# Side-chain replacements in a minibinder against a bacterial pyridoxamine 5'-phosphate oxidase N-terminal domain-containing protein

Target sequence: MELVNKSKKGKLSSKEIDEFLALPIIARIATVKPDGAPHVAPVWQQWDGEAMWVIPRSQSSWYANLSREPRVCISCADDINPEHARVTIEGIAEVVSGPVPLIGQVKQIADEMAIRYMGPEGPSYGAKTAGRLRYLVKITPTKITSWRGEWHKRYIVTE

Starting binder, 64 residues: SYADMTEEEKIKYKAEHLSVIMRALEQELKKNGPSMTPEQLEALMKEFLFLMKTALSDDDDDDN

In silico complex, binder last:
Amino acid sequence: MELVNKSKKGKLSSKEIDEFLALPIIARIATVKPDGAPHVAPVWQQWDGEAMWVIPRSQSSWYANLSREPRVCISCADDINPEHARVTIEGIAEVVSGPVPLIGQVKQIADEMAIRYMGPEGPSYGAKTAGRLRYLVKITPTKITSWRGEWHKRYIVTE
Amino acid sequence: SYADMTEEEKIKYKAEHLSVIMRALEQELKKNGPSMTPEQLEALMKEFLFLMKTALSDDDDDDN
């Protein structure tokens, strides 16, 4: 009897990227500060198969950054499982809606994200700040890179 | 971030939020108000009062 298929190393397929980005893995969004320096923030995201959606609060520094310089980079990485699956998206941010409170389309997407990241009670936490202004931001990828695999050979030792 | 604001900055921040919420309510009333039942109007007002209340709250996570 053969062993079941070993985990595949290397780039993720398009389907595997969709599945990975559907997990409640915190995204890290890199934006450019006014002086050109890098900034990184942890954010919730929603991937629809073609674009990544984020919902910054109006006063957040990473919103201010992307509103001036729309080139952004997002990193999603699995810190727990030994394969350390990861997806990096270079993209262009576009403000689709806002500033608005948590109503309409923005509320729908925010609630979906909150359920994914926090479970069924997620929207209740979001409601505590429903009146705070947000933007709906669409990030269209210009380049997607991905990898799944074990640690570097140098660190896979002993025995 | 909100936590780093002075009291004056917080007041201006809240006033801006209320202004946006009030404008959104005005637009909804203009579009749909004439056709609303009293029950529908009450529900809309309750929703917008909740938005205003939460806009004024000092409990906040600016990056969420």

The site centers on target residues Ala127 to Leu133, flanked by Pro101 and Ile103 and by Arg57 and Gln59. The starting binder meets it with two helices and an aspartate-rich tail. All structures and binding outcomes here come from computation, not experiment. Each variant is made from, and compared with, the incumbent, the best design so far.

## 1. Val20Tyr and Ala55Lys

With Val20Tyr and Ala55Lys, predicted binding is much weaker, and the binder cannot be placed reliably. In the incumbent, Val20 in helix 1 rests on target Leu133, and Ala55 in helix 2 on target Gly131. Either larger side chain could crowd these close contacts.

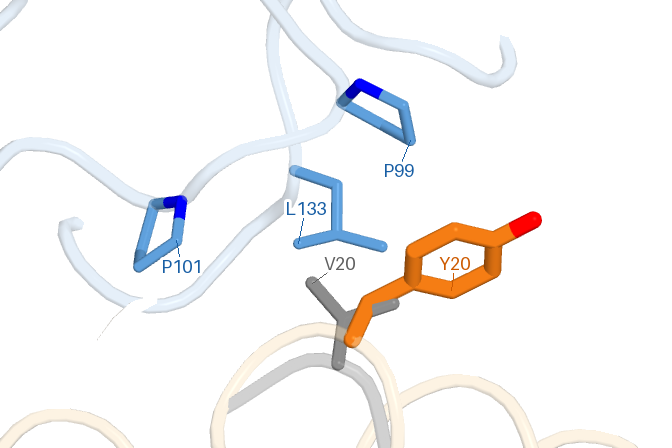
Val20Tyr near target Pro99, Pro101 and Leu133, with the old side chain gray, the new one orange and target residues blue. Here and below, any dashes link polar atoms that lie close in one sampled model; the discussion ignores those that don't recur across predictions.

## 2. His17Ser and Phe50Gly

His17Ser with Phe50Gly raises predicted affinity, and both are carried forward. In helix 1, Ser17 still touches target Leu133 but gives up the histidine's contact with Arg132 and hydrogen bond to the Leu133 backbone, which binder Tyr13 now bonds instead. In helix 2, Gly50 loses the phenylalanine's packing on target Ala127 and Ala130. Less bulk may let the helices settle better, though neither replacement is isolated.

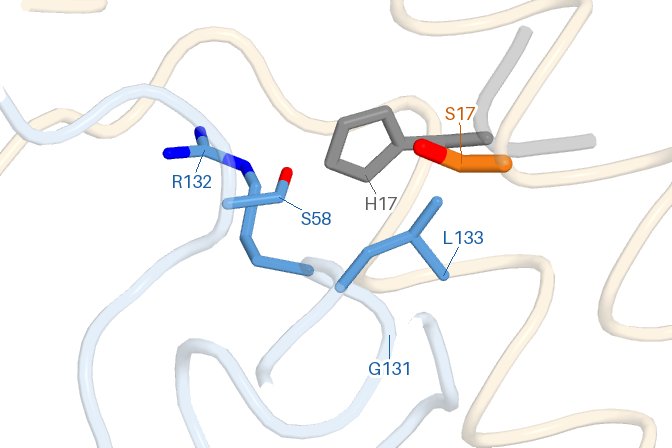
His17Ser near target Ser58, Gly131, Arg132 and Leu133.

## 3. Ile21Tyr and Phe48Leu

Predicted affinity falls steeply with Ile21Tyr and Phe48Leu, and no dependable binding position emerges. Ile21 in helix 1 lies against target Pro101, where tyrosine may not fit. Phe48 in helix 2 only grazes target Ile103, but could support the binder's fold.

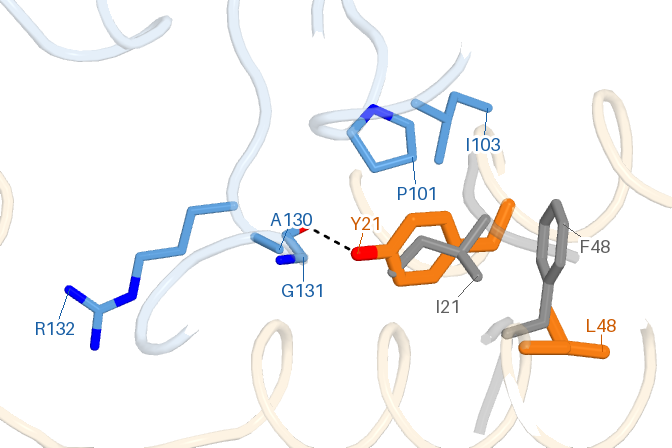
Ile21Tyr and Phe48Leu near target Pro101, Ile103 and Ala130 to Arg132.

## 4. Met5His and Asn64Ile

Met5His and Asn64Ile leave predicted binding about the same. His5, in the N-terminal loop, adds a hydrogen bond to the backbone of target Gln59, and the terminal Ile64 reaches target Trp44. Binder Tyr13 loses its bond to target Leu133, possibly offsetting these gains. The incumbent stays.

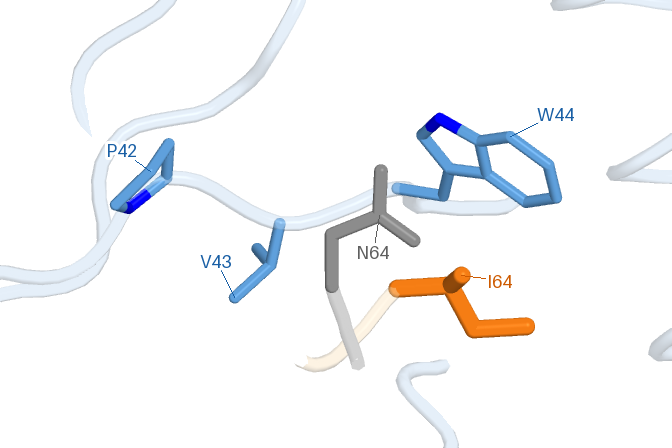
Asn64Ile near target Pro42, Val43 and Trp44.

## 5. Lys30Ser

Lys30Ser makes no appreciable difference to predicted affinity and is not kept. Neither side chain at this helix 1 position maintains contact with the target.

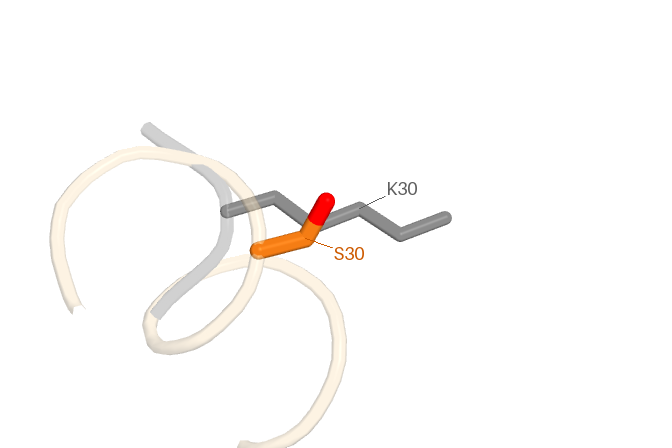
Lys30Ser, with no target residue close enough to draw.

## 6. Glu47Ile and Asp63Gln

For Glu47Ile with Asp63Gln, predicted affinity is essentially unchanged, and the incumbent stands. Glu47 in helix 2 merely brushes target Ile103 and Lys107, as Asp63 in the tail does target Arg57 and Ser60. These marginal contacts disappear at little apparent cost.

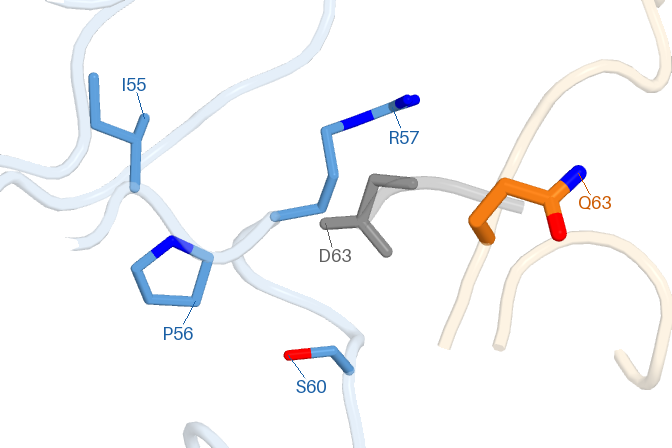
Asp63Gln near target Ile55, Pro56, Arg57 and Ser60.

## 7. Tyr13Ile and Asp59Val

Tyr13Ile and Asp59Val give stronger predicted binding, and this variant becomes the incumbent. Ile13 in helix 1 keeps the packing on target Gln59 but lacks the tyrosine's hydrogen bonds to Ser58 and Leu133. In the tail, Val59 retains the backbone hydrogen bond to target Arg132. The contacts do not explain the gain, which could come from either replacement.

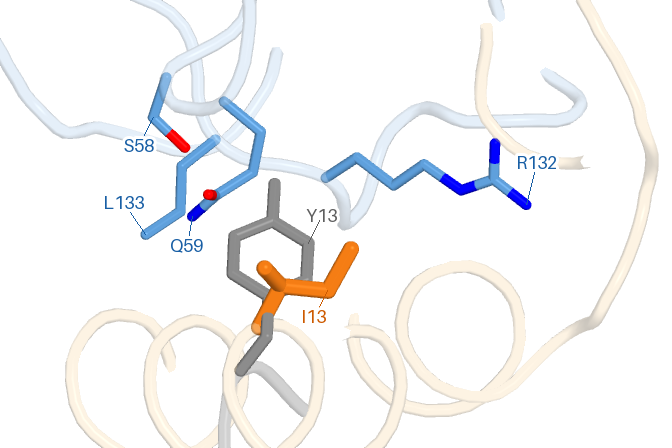
Tyr13Ile near target Ser58, Gln59, Arg132 and Leu133.

## 8. Met52Ala

Predicted binding holds level with Met52Ala, which is not retained. This helix 2 position has no lasting target contact before or after.

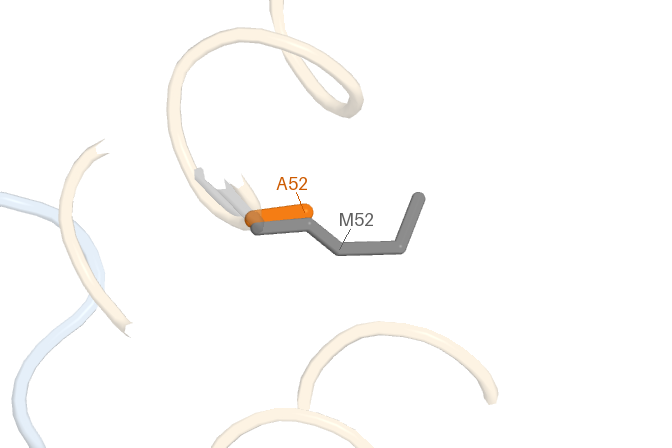
Met52Ala, with no target residue near enough to show.

## 9. Ile21Pro and Asp58Glu

Ile21Pro with Asp58Glu makes predicted binding far weaker and leaves the binder's placement uncertain. Ile21 packs against target Pro101 and Gly131, whereas Asp58 in the tail hardly reaches target Arg132. Proline, which lacks the amide hydrogen needed within a helix, is the likelier cause.

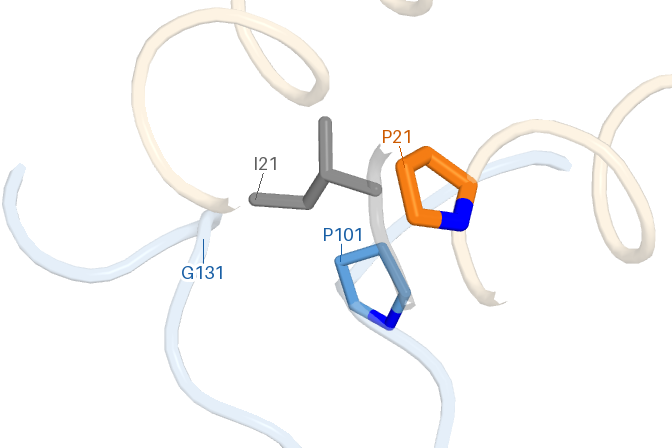
Ile21Pro near target Pro101 and Gly131.

## 10. Ser17Tyr and Thr54Asp

With Ser17Tyr and Thr54Asp, predicted affinity is much lower. Tyr17 touches target Arg132 as well as Leu133. In helix 2, however, Asp54 loses the threonine's packing on target Lys128 and Thr129 and its hydrogen bond to the Gly131 backbone. Aspartate has neither threonine's hydroxyl donor nor its methyl group, which may explain the drop, although Tyr17 could contribute.

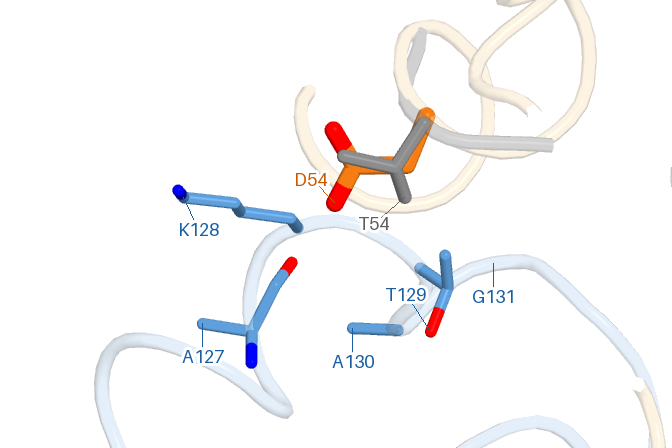
Thr54Asp beside target Ala127 to Gly131.

## 11. Glu16Met and Asp63Trp

Predicted affinity falls with Glu16Met and Asp63Trp. Met16 in helix 1 makes fuller contact with target Leu133, while Trp63 leaves target Arg57 for Ile26, Pro42 and Trp44. Binder Asp61 gains a hydrogen bond to target Thr129. Removing acidic groups near a basic site may outweigh the added contacts.

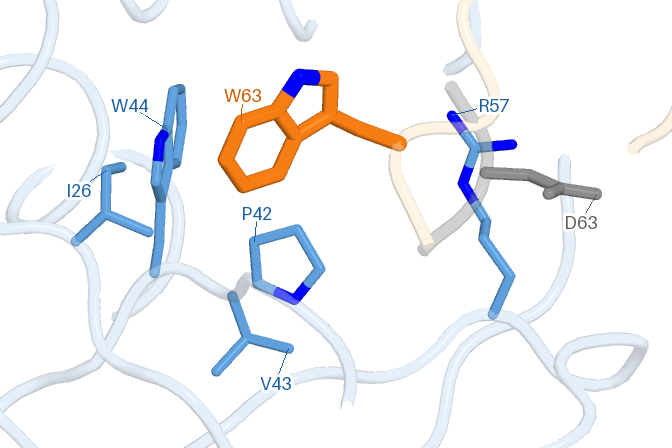
Asp63Trp near target Ile26, Pro42, Val43, Trp44 and Arg57.

## 12. Met5Gly and Glu47Asp

Met5Gly and Glu47Asp yield much weaker predicted binding. Light contacts with target Gln59 and Ile103, respectively, vanish, and binder Tyr2 no longer rests on target Arg132. A flexible glycine may loosen the N-terminal loop, but this pair alone cannot establish that.

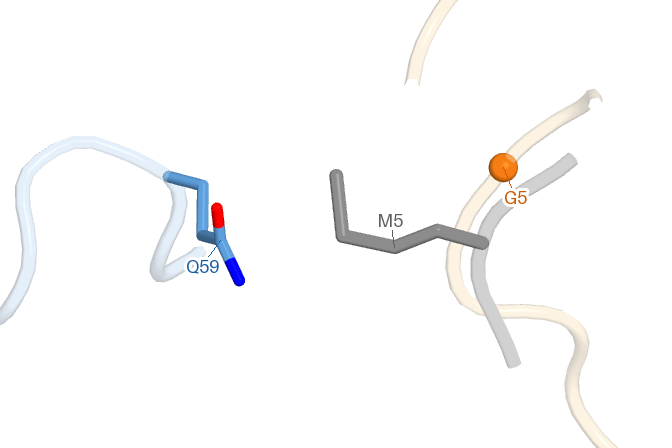
Met5Gly near target Gln59.

## 13. Ser17Asn and Val59Asp

Combining Ser17Asn with Val59Asp lowers predicted affinity sharply. Asn17 still touches target Leu133, but binder Asp59 loses the backbone hydrogen bond to target Arg132. Binder Asp61 also loses its salt bridge to that arginine, and Asp63 leaves target Arg57. Earlier designs made the backbone bond with Asp59, so aspartate alone may not explain the tail's disengagement.

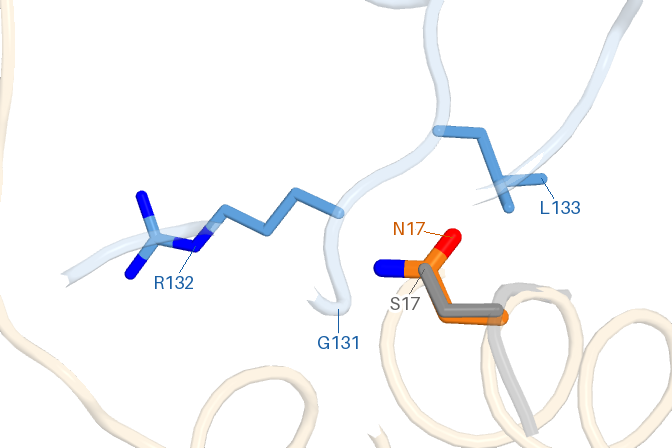
Ser17Asn near target Gly131, Arg132 and Leu133.

## 14. Glu16Asp and Ile21Val

Glu16Asp with Ile21Val gives comparable predicted binding, and the incumbent remains. Asp16 still skims target Leu133. Val21 keeps target Pro101 but loses Gly131, while binder Asp63 gains hydrogen bonds to target Arg57 and Ser60. Valine seems to preserve the branched, nonpolar character that suits Pro101.

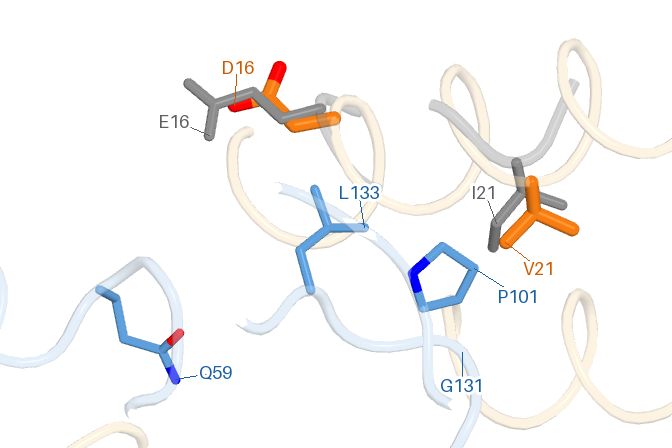
Ile21Val and Glu16Asp near target Gln59, Pro101, Gly131 and Leu133.

## 15. Glu47Asp

Glu47Asp alone leaves predicted affinity about where it was and is not adopted. Only a faint contact with target Ile103 is lost. This points to Met5Gly as the main cause of the drop in variant 12.

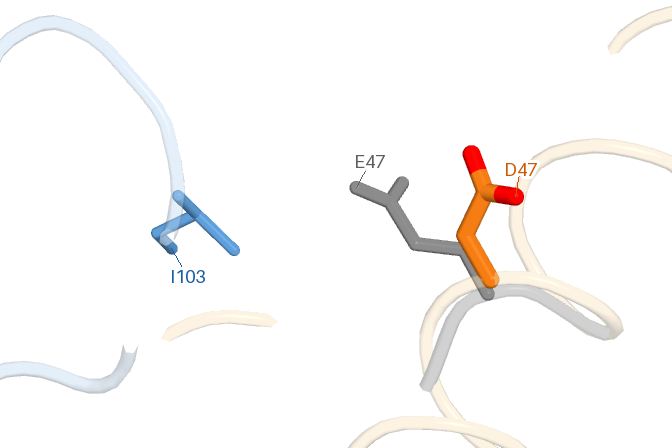
Glu47Asp near target Ile103.

## 16. Met5Phe

Predicted affinity rises with Met5Phe, which is carried forward. Where methionine only grazes target Gln59, phenylalanine packs against it. A broad, rigid ring plausibly steadies the loop here, consistent with histidine being tolerated and glycine faring poorly.

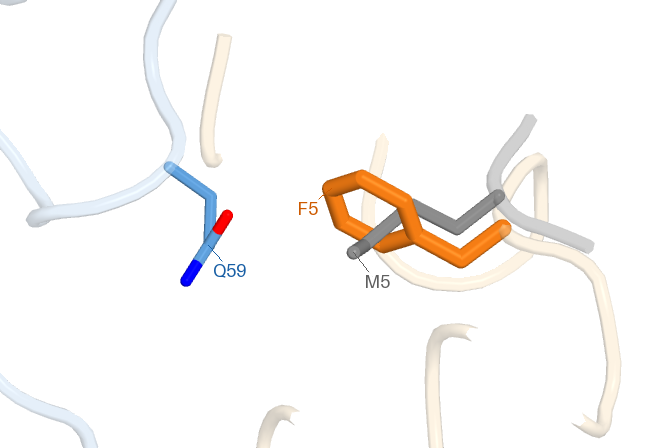
Met5Phe beside target Gln59.

## 17. Ala55Phe and Asn64Gln

With Ala55Phe and Asn64Gln, predicted binding is far weaker. Phe55 still meets target Gly131, but binder Leu51 loses contact with that glycine. Gln64 gains packing and hydrogen bonds at target Trp44, and binder Ser17 and Asp61 also form new bonds. The bulky ring may displace helix 2, echoing variant 1, although position 55 is never changed alone.

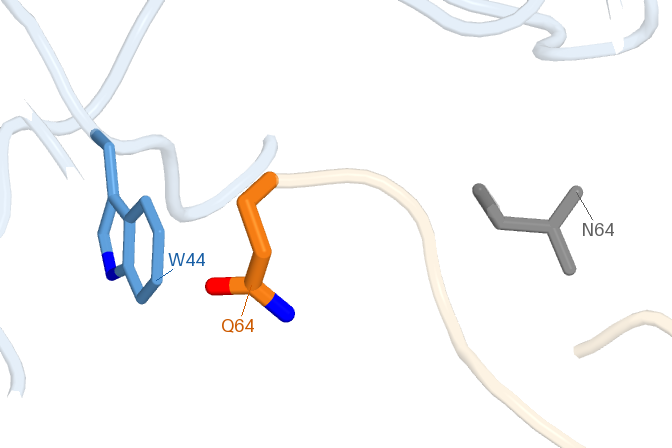
Asn64Gln near target Trp44, with the old binder superimposed on the new pose.

## Final design and target preferences

Variant 16 is the best overall, carrying Met5Phe, Tyr13Ile, His17Ser, Phe50Gly and Asp59Val. Its interface is modelled with confidence, and its predicted binding is much stronger than that of the starting binder.

Final sequence: SYADFTEEEKIKIKAESLSVIMRALEQELKKNGPSMTPEQLEALMKEFLGLMKTALSDVDDDDN

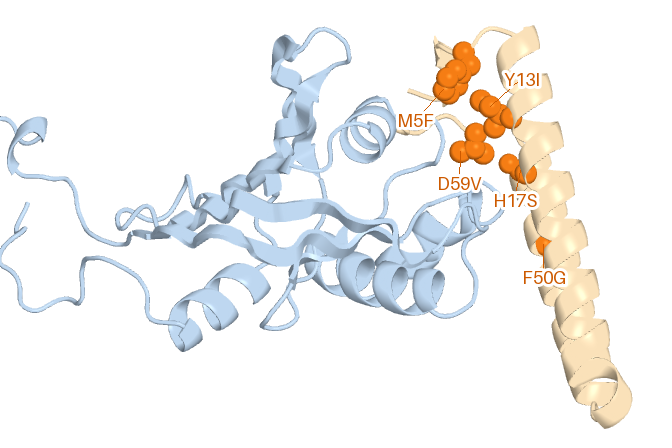
The final complex, with the target pale blue, the binder pale orange and side chains that differ from the start as orange spheres.

The predictions favor a close, largely nonpolar fit around target Pro101 and Ala130 to Leu133. Binder Val20, Leu51 and isoleucine or valine at 21 supply aliphatic packing, alongside small residues at 17 and 55. Thr54 offers a hydroxyl to the target Gly131 backbone, while Phe5 and Ile13 cover target Gln59. Target Arg132 receives packing from binder Tyr2 and backbone hydrogen bonds from Ser57 and Val59, and binder Asp61 forms salt bridges with both Arg132 and Arg57.

Binder positions 30, 47 and 52 appear tolerant, and extra tail contacts near target Trp44 bring no predicted gain in the variants tried. Mostly on evidence from paired replacements, the predictions disfavor bulky side chains at binder positions 20, 21 and 55, proline at 21, aspartate at 54, glycine at 5, and changes that pull the tail away from the target's arginines.